The target was a Ppx/GppA family phosphatase from Peptacetobacter sp.

Target sequence: MKLGVIDIGTNSMRLLIADIVENNLINRKKYVNTTRIGQGVDKNGYITLEAMDRNINALKEYREKCIECKCEKIYCLGTSAIRDSKNKEEFLKRAKEEANIDVEVIEGSKEAELGFLGVINGINKKDDILVLDIGGGSTEFIFGNVDGIKKSKSVNIGALRLTEKFLASGYTDEAFLKMNRFINDQIKEIISDLKKENINCICG

Starting minibinder: GYPLELAEPEEARRANDRIDPDLAQEFRRFSVDGVTLVAGIAVQPSSDGNPDDVDVFVFFVNARGRRFPLFLLRLRR

Folding the sequences together gives this model.
Amino acid sequence: MKLGVIDIGTNSMRLLIADIVENNLINRKKYVNTTRIGQGVDKNGYITLEAMDRNINALKEYREKCIECKCEKIYCLGTSAIRDSKNKEEFLKRAKEEANIDVEVIEGSKEAELGFLGVINGINKKDDILVLDIGGGSTEFIFGNVDGIKKSKSVNIGALRLTEKFLASGYTDEAFLKMNRFINDQIKEIISDLKKENINCICG
Amino acid sequence: GYPLELAEPEEARRANDRIDPDLAQEFRRFSVDGVTLVAGIAVQPSSDGNPDDVDVFVFFVNARGRRFPLFLLRLRR
Repeated sequence: MKLGVIDIGTNSMRLLIADIVENNLINRKKYVNTTRIGQGVDKNGYITLEAMDRNINALKEYREKCIECKCEKIYCLGTSAIRDSKNKEEFLKRAKEEANIDVEVIEGSKEAELGFLGVINGINKKDDILVLDIGGGSTEFIFGNVDGIKKSKSVNIGALRLTEKFLASGYTDEAFLKMNRFINDQIKEIISDLKKENINCICG
Repeated sequence: GYPLELAEPEEARRANDRIDPDLAQEFRRFSVDGVTLVAGIAVQPSSDGNPDDVDVFVFFVNARGRRFPLFLLRLRR
């Protein structure tokens, strides 16, 4: 069974195409489009027309890739930017009518659970696993196994946050060292907590 | 399972050249002020310590292909 899964995040839209064979994901194909559905959101929490058009066009492209790859089903998940917008119903309607994509808007806890289960299913073991989910403003450390999440912690390090804090004045050795020291200070507590656990694998 | 360790920042920076590009996996792409960054991870046997240890490098890659380390974890076997 070949599936396409689309994830509409605040900064980017991602597509995973994979085969499911005996509960394993194989022949993975991944695509990323920096669609920035949250960019230019007005003061009232509306998705702008420009952002809608951009994201609807990305959905059309991803549907074409799924059809070309002969996907039997396409799942599309809407996350925080869509979930919290005042005009999400207009976006959902346009996705259906213009791109023929049904968008399921999910809660943040469900989003984290689905991300973790996706990693665990790829491993197909009872092993305890640490997943690192690096975002723009934070990184989530998610520890668990096939039975579920045992520990998770969000740390305020991320691509946008680090770039703005340390690299705005240049990509110097001094700036990178300051950044690395800051990162270590921010994560040392969760790493210390995880030392007590038996970790079999670390993945992103 | 294995005990987890966080390497010192300076060790993470020095180790950047030891990342095997064939073991590096990119898992998240960001656009930050018009600059593309890709988050990556590489899981590989330790090359400068106990060979049973596993090094886990976490890094960004920019559009020019330059890699900057974020941190280095080690699993002691």

Every structure and binding change described here was predicted by computer, and none was observed in an experiment.

## Design 1: position 17

We begin with D to F at position 17, in the binder's first helix. Predicted affinity fell. Neither side chain made steady contact with the target, and the small shifts elsewhere offered no clear explanation. The starting design remained the baseline, the best so far and the one each edit was judged against.

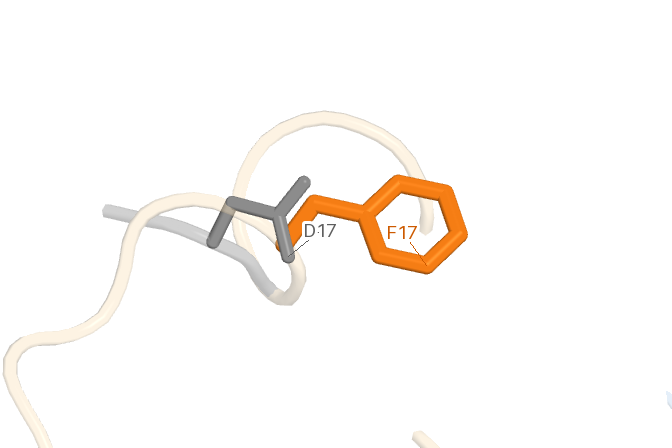
D to F at position 17, with the old side chain gray and the new one orange; target residues would be blue, but none is close enough to be drawn. These views use one predicted model apiece and draw its polar contacts as dashes; the discussion ignores those that don't recur across predictions.

## Design 2: position 30

Next came F to Q at position 30, in the second strand, and predicted affinity dropped sharply. The binder's F30 had rested against target G135, G136 and A159. With Q, the model could not place the binder reliably. Such small residues leave the backbone exposed, and a flat, nonpolar ring probably covered it better than a flexible amide could.

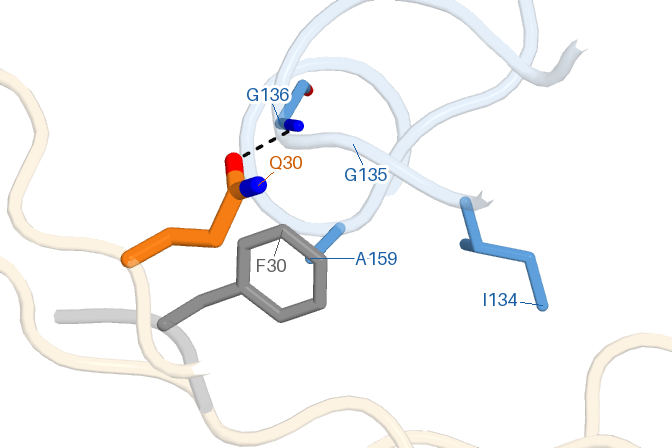
F to Q at position 30, beside target I134, G135, G136 and A159.

## Design 3: positions 9 and 10

This design combined P to A at position 9 with E to L at position 10. It was expected to be a much weaker binder. In the binder's first helix, P9 had lain against target N180, R181 and N184, while E10 touched target L177 and formed a salt bridge with R181. No dependable arrangement emerged for the variant. Losing the proline's rigidity, the charge pair or both could have been responsible.

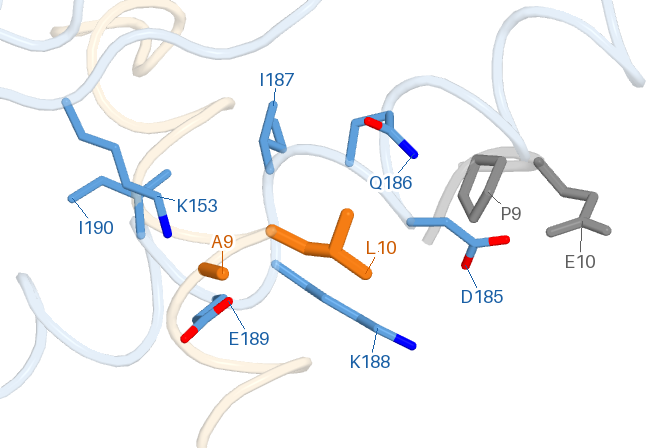
P to A at position 9 and E to L at position 10, laid onto the earlier pose, with target residues including K153, I187, K188 and E189.

## Design 4: position 27

With F to E at position 27, in the second strand, predicted affinity held about level. The ring had touched target I134 and G204, and E kept only G204. Meanwhile, binder V58 reached target I134, and binder L37 and L70 found contacts with target T163 and M179. These may have offset the losses, but the edit was not kept.

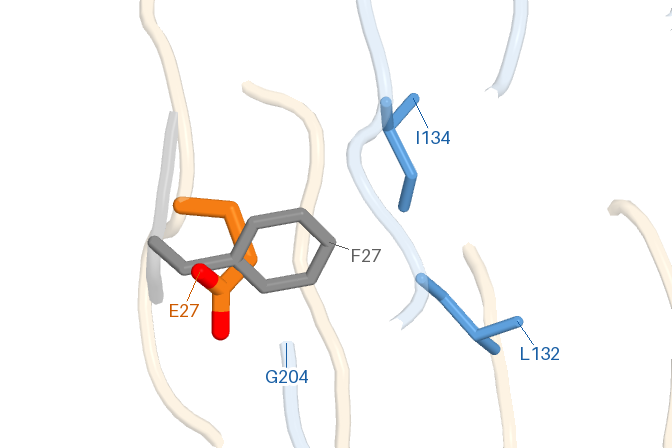
F to E at position 27, near target L132, I134 and G204.

## Design 5: position 70

Changing L to Q at position 70, in the fifth strand, brought a steep fall in predicted affinity. Binder L70 had leaned on target I183 and made a backbone hydrogen bond to target N180. The variant's placement was uncertain. Q has the same backbone, so the likelier problem was putting a polar amide against a hydrophobic helix face.

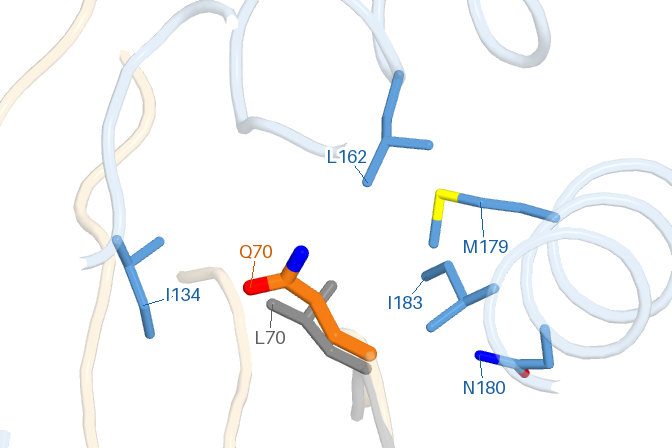
L to Q at position 70, among target I134, L162, M179, N180 and I183.

## Design 6: positions 5 and 32

Here the edits were E to D at position 5 and V to Y at position 32. Predicted affinity was essentially unchanged. In the first strand, binder E5 had only grazed target I191, whereas D5 formed a salt bridge with target K195. In the second, Y32 kept the valine's contacts with target L160 and T163 and added R36. Binder R13, however, lost touch with target L177. The new contacts brought no net benefit, and the baseline stood.

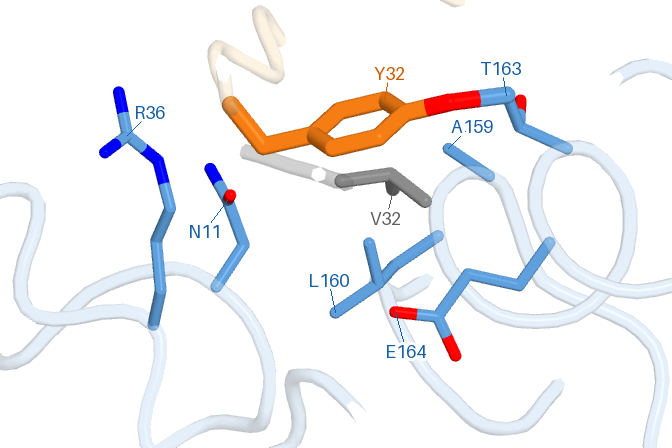
V to Y at position 32, with target residues including R36, L160 and T163.

## Design 7: position 4

L to E at position 4, in the first strand, gave what was expected to be a far weaker binder. L4 had nestled against target I191, L194 and I199, and with E the model found no convincing fit. A carboxylate is costly to pull out of water, and this hydrophobic patch presumably offered little in return.

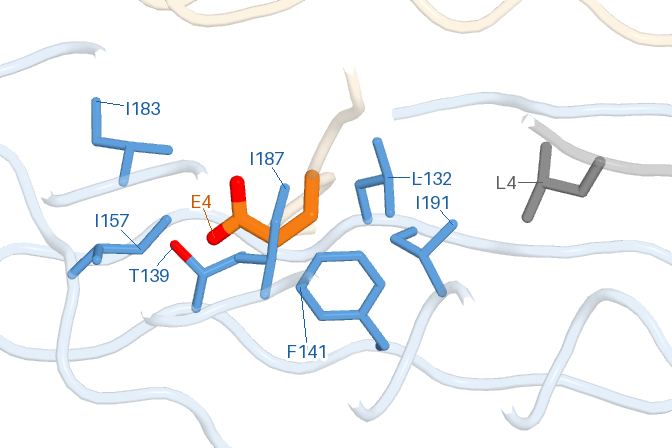
L to E at position 4, laid onto the earlier pose, with target residues including L132, F141, I187 and I191.

## Design 8: positions 9 and 75

We then had P to L at position 9 together with L to T at position 75. Predicted affinity fell a long way. Binder P9 had met target N180, R181 and N184, and L75, in the fifth strand, had covered target I199 and I202. The new complex was too uncertain to interpret. Both designs that replaced P9 fared badly, but each carried another edit, so the proline's own contribution stayed unresolved.

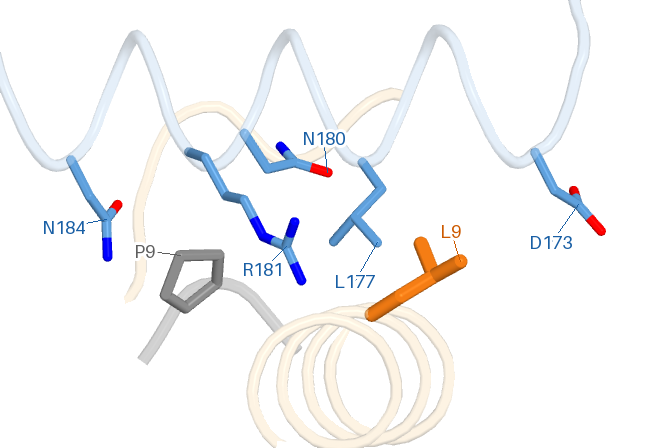
P to L at position 9, laid onto the earlier pose, near target L177, N180, R181 and N184.

## Design 9: positions 6 and 13

Pairing L to P at position 6 with R to M at position 13 lowered predicted affinity greatly. Binder L6 had sat against target N184, I187, K188 and I191. Binder R13 had formed a salt bridge with target D173 and lain along F176, L177 and N180. The variant could not be positioned with confidence. Proline tends to disrupt a strand, and methionine cannot make a salt bridge, so either edit might have done the damage.

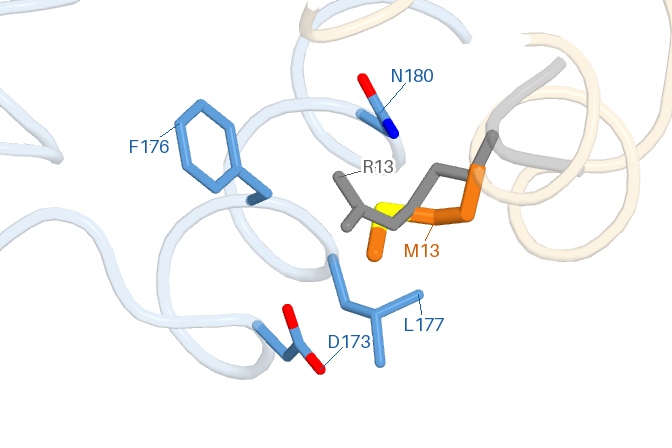
R to M at position 13, beside target D173, F176, L177 and N180.

## Design 10: position 30

For F to H at position 30, the prediction was a much weaker binder. Once more, the contacts with target G135, G136 and A159 gave way to an unsettled complex. Histidine is flat and aromatic, but smaller and more polar than phenylalanine. Taken with the Q result, this suggested that the surface wanted a broad, nonpolar side chain.

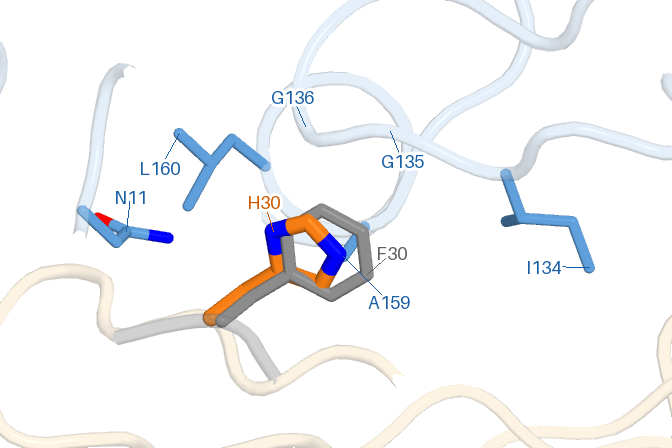
F to H at position 30, with target residues including G135, G136 and A159.

## Design 11: position 32

V to Y at position 32 now appeared alone, and predicted affinity rose. Valine had touched target L160 and T163. Tyrosine kept L160 and reached target R36 and Q39, plausibly because a long ring with a polar tip suits a mixed surface. Binder F68 also gained target L167 and M179, while binder A39 and L75 lost target I134 and I199. Why the pairing with D5 had shown no gain was unclear. This design became the baseline.

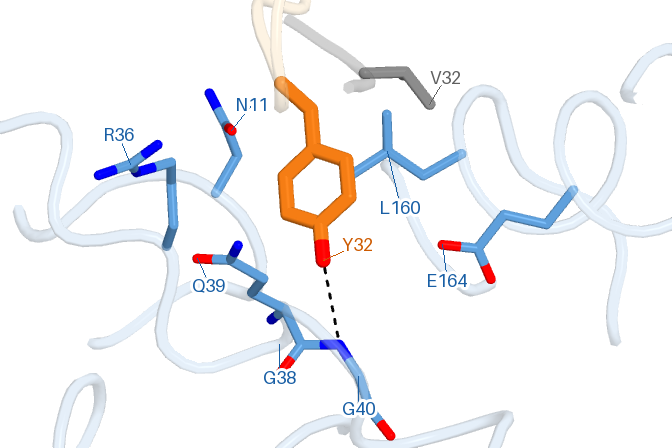
V to Y at position 32, with the old binder laid onto the new pose, near target R36, Q39 and L160.

## Design 12: position 68

After P replaced F at position 68, in the fifth strand, predicted affinity fell heavily. The binder's ring had spanned target L167, Y171, F176 and M179, whereas proline reached only F176. Binder R28 also lost its hydrogen bond to the backbone of target I134. Proline was probably too small to fill this hydrophobic, partly aromatic site, and it may have strained the strand too.

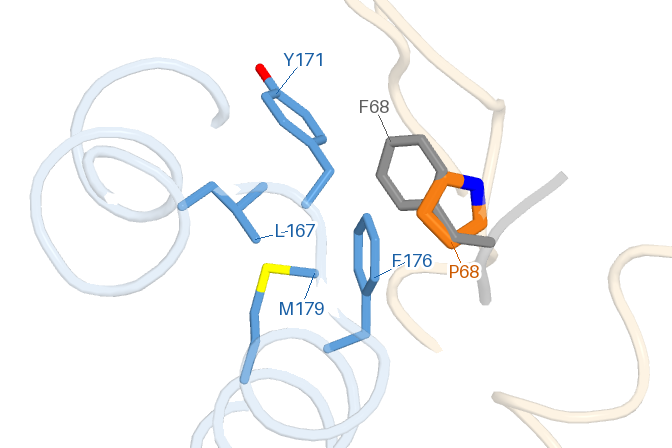
F to P at position 68, among target L167, Y171, F176 and M179.

## Design 13: positions 68 and 69

This time F to P at position 68 came with P to I at position 69. The design was expected to be a weaker binder than the baseline. Binder P68 touched target Y171 and F176 but missed L167 and M179, while I69 preserved the backbone hydrogen bond to target N180. The loss was milder than with P68 alone, perhaps because isoleucine suits a strand better than a second consecutive proline. Neither edit was carried forward from here.

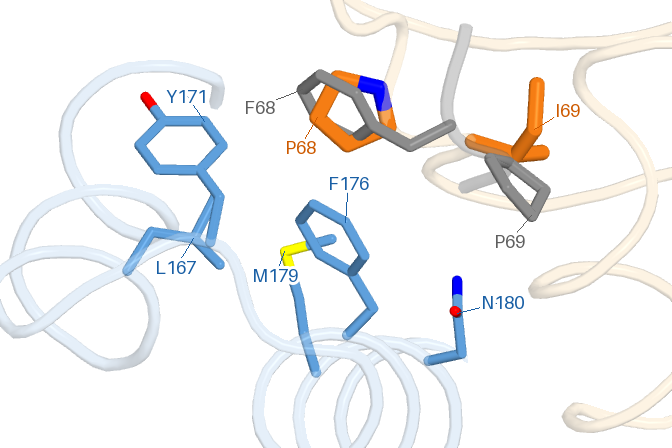
F to P at position 68 and P to I at position 69, near target Y171, F176, M179 and N180.

## Design 14: positions 4 and 69

The next pair was L to I at position 4 and P to I at position 69. Predicted affinity went up. Binder I4 kept target I191, L194 and I199 and also touched K195, while I69 retained the backbone bond to target N180. Isoleucine favors strands and, unlike E, kept position 4 hydrophobic. Either edit could have supplied the gain, and both joined Y32 in the new baseline.

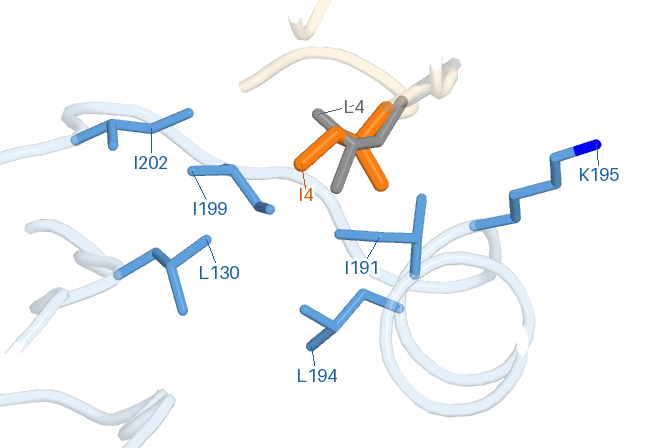
L to I at position 4, with target residues including I191, L194, K195 and I199.

## Design 15: position 5

On its own, E to D at position 5 left predicted affinity about where it was. Binder E5 had scarcely brushed target I191, and D5 now lay against target K195 and formed a salt bridge with it. Water competes strongly for surface charges, which may explain why the pairing earned nothing. E5 stayed.

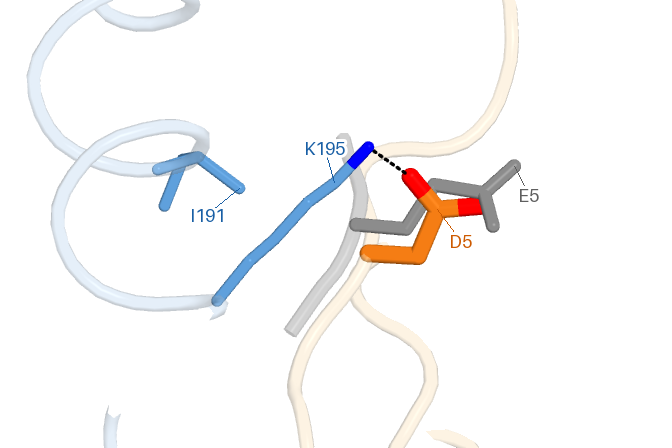
E to D at position 5, beside target I191 and K195.

## Design 16: position 3

With P to R at position 3, at the start of the first strand, the design was expected to be a stronger binder. Both side chains made only glancing contact with target K195 and E197, so direct contacts did not explain it. Neighboring binder Y2 gained a backbone hydrogen bond to target N198, and removing the proline may have let the chain settle against that loop. R3 entered the baseline.

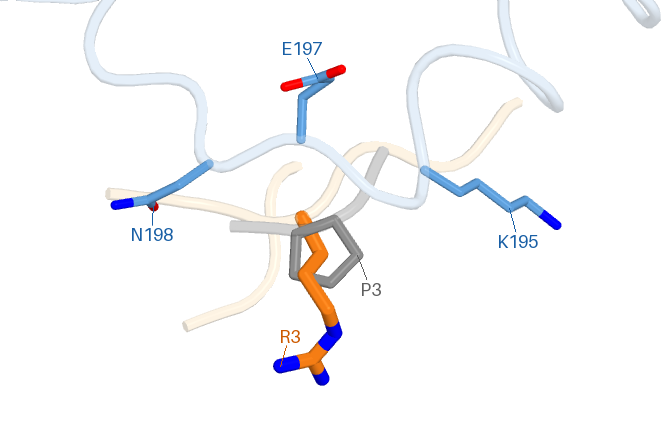
P to R at position 3, near target K195, E197 and N198.

## Design 17: positions 25 and 31

Q to I at position 25 and S to Q at position 31, both in the second strand, made no appreciable difference to predicted affinity. Position 25 had no steady target contact either way. Binder S31 had made a backbone hydrogen bond to target N11, which Q31 lacked, so that bond seemed dispensable here. The baseline was unchanged.

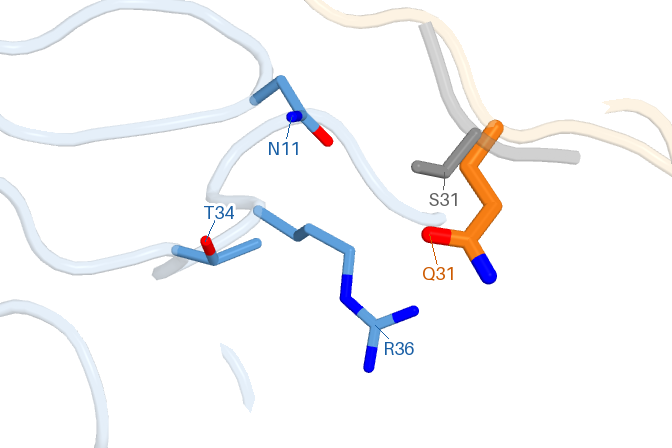
S to Q at position 31, near target N11, T34 and R36.

## Design 18: position 27

Changing F to D at position 27 reduced predicted affinity. The ring had touched target I134 and G204, while D made no lasting contact, and binder F30 lost target I134 as well. E had been tolerated here, though on an earlier baseline. Its extra methylene perhaps let it reach G204 where D fell short. F27 was retained.

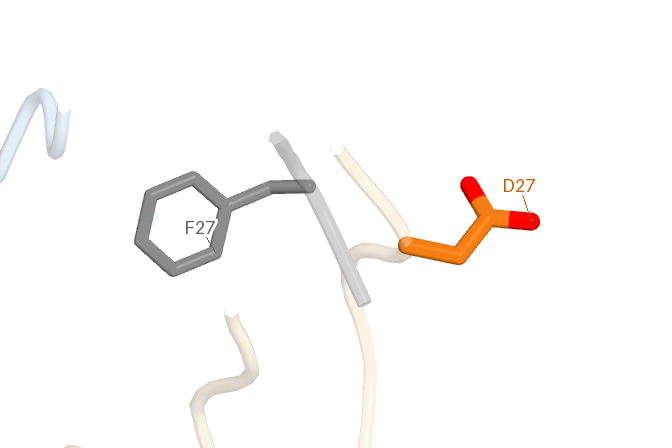
F to D at position 27, with the old binder laid onto the new pose and no target residue close enough to be drawn.

## The resulting binder

Design 16 was the best overall. It carried P to R at position 3, L to I at position 4, V to Y at position 32 and P to I at position 69. It was expected to be a far stronger binder than the start, and its interface was modelled with confidence.

Final sequence: GYRIELAEPEEARRANDRIDPDLAQEFRRFSYDGVTLVAGIAVQPSSDGNPDDVDVFVFFVNARGRRFILFLLRLRR

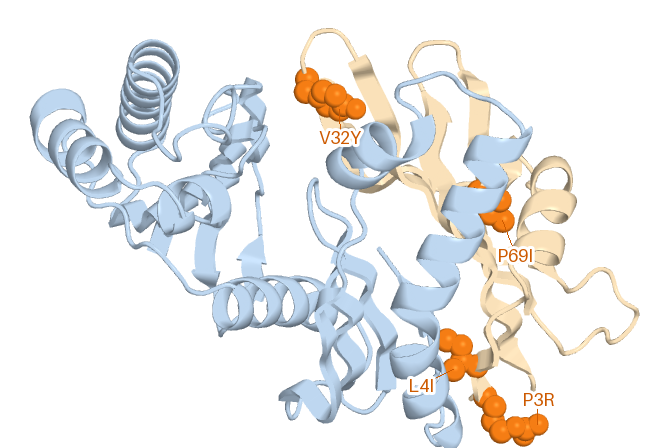
The whole final complex, with the target pale blue, the binder pale orange and the side chains that differ from the start as orange spheres.

## What the target wanted

Above all, the predictions favored hydrophobic coverage: binder I4 against target I191, L194 and I199, F30 over target G135, G136 and A159, F68 among target L167, Y171, F176 and M179, and L70 on target I183. Polar replacements at positions 4, 30 and 70, or proline at 68, brought large predicted losses.

They also favored tyrosine over valine at position 32, beside target L160, although its reach to target R36 and Q39 did not persist in the final model. Replacing strand prolines looked useful, with direct support for R3 and less direct support for I69.

Binder L6, P9, E10, R13 and L75 appeared worth keeping, including the salt bridges from E10 and R13 to target R181 and D173, but they were only edited in pairs. Binder D17 was preferred to F despite making no steady contact, and position 27 tolerated E but, on a later baseline, not D. An added salt bridge at position 5 brought no predicted gain. The safest course in these predictions was to preserve the nonpolar core and adjust the residues around it.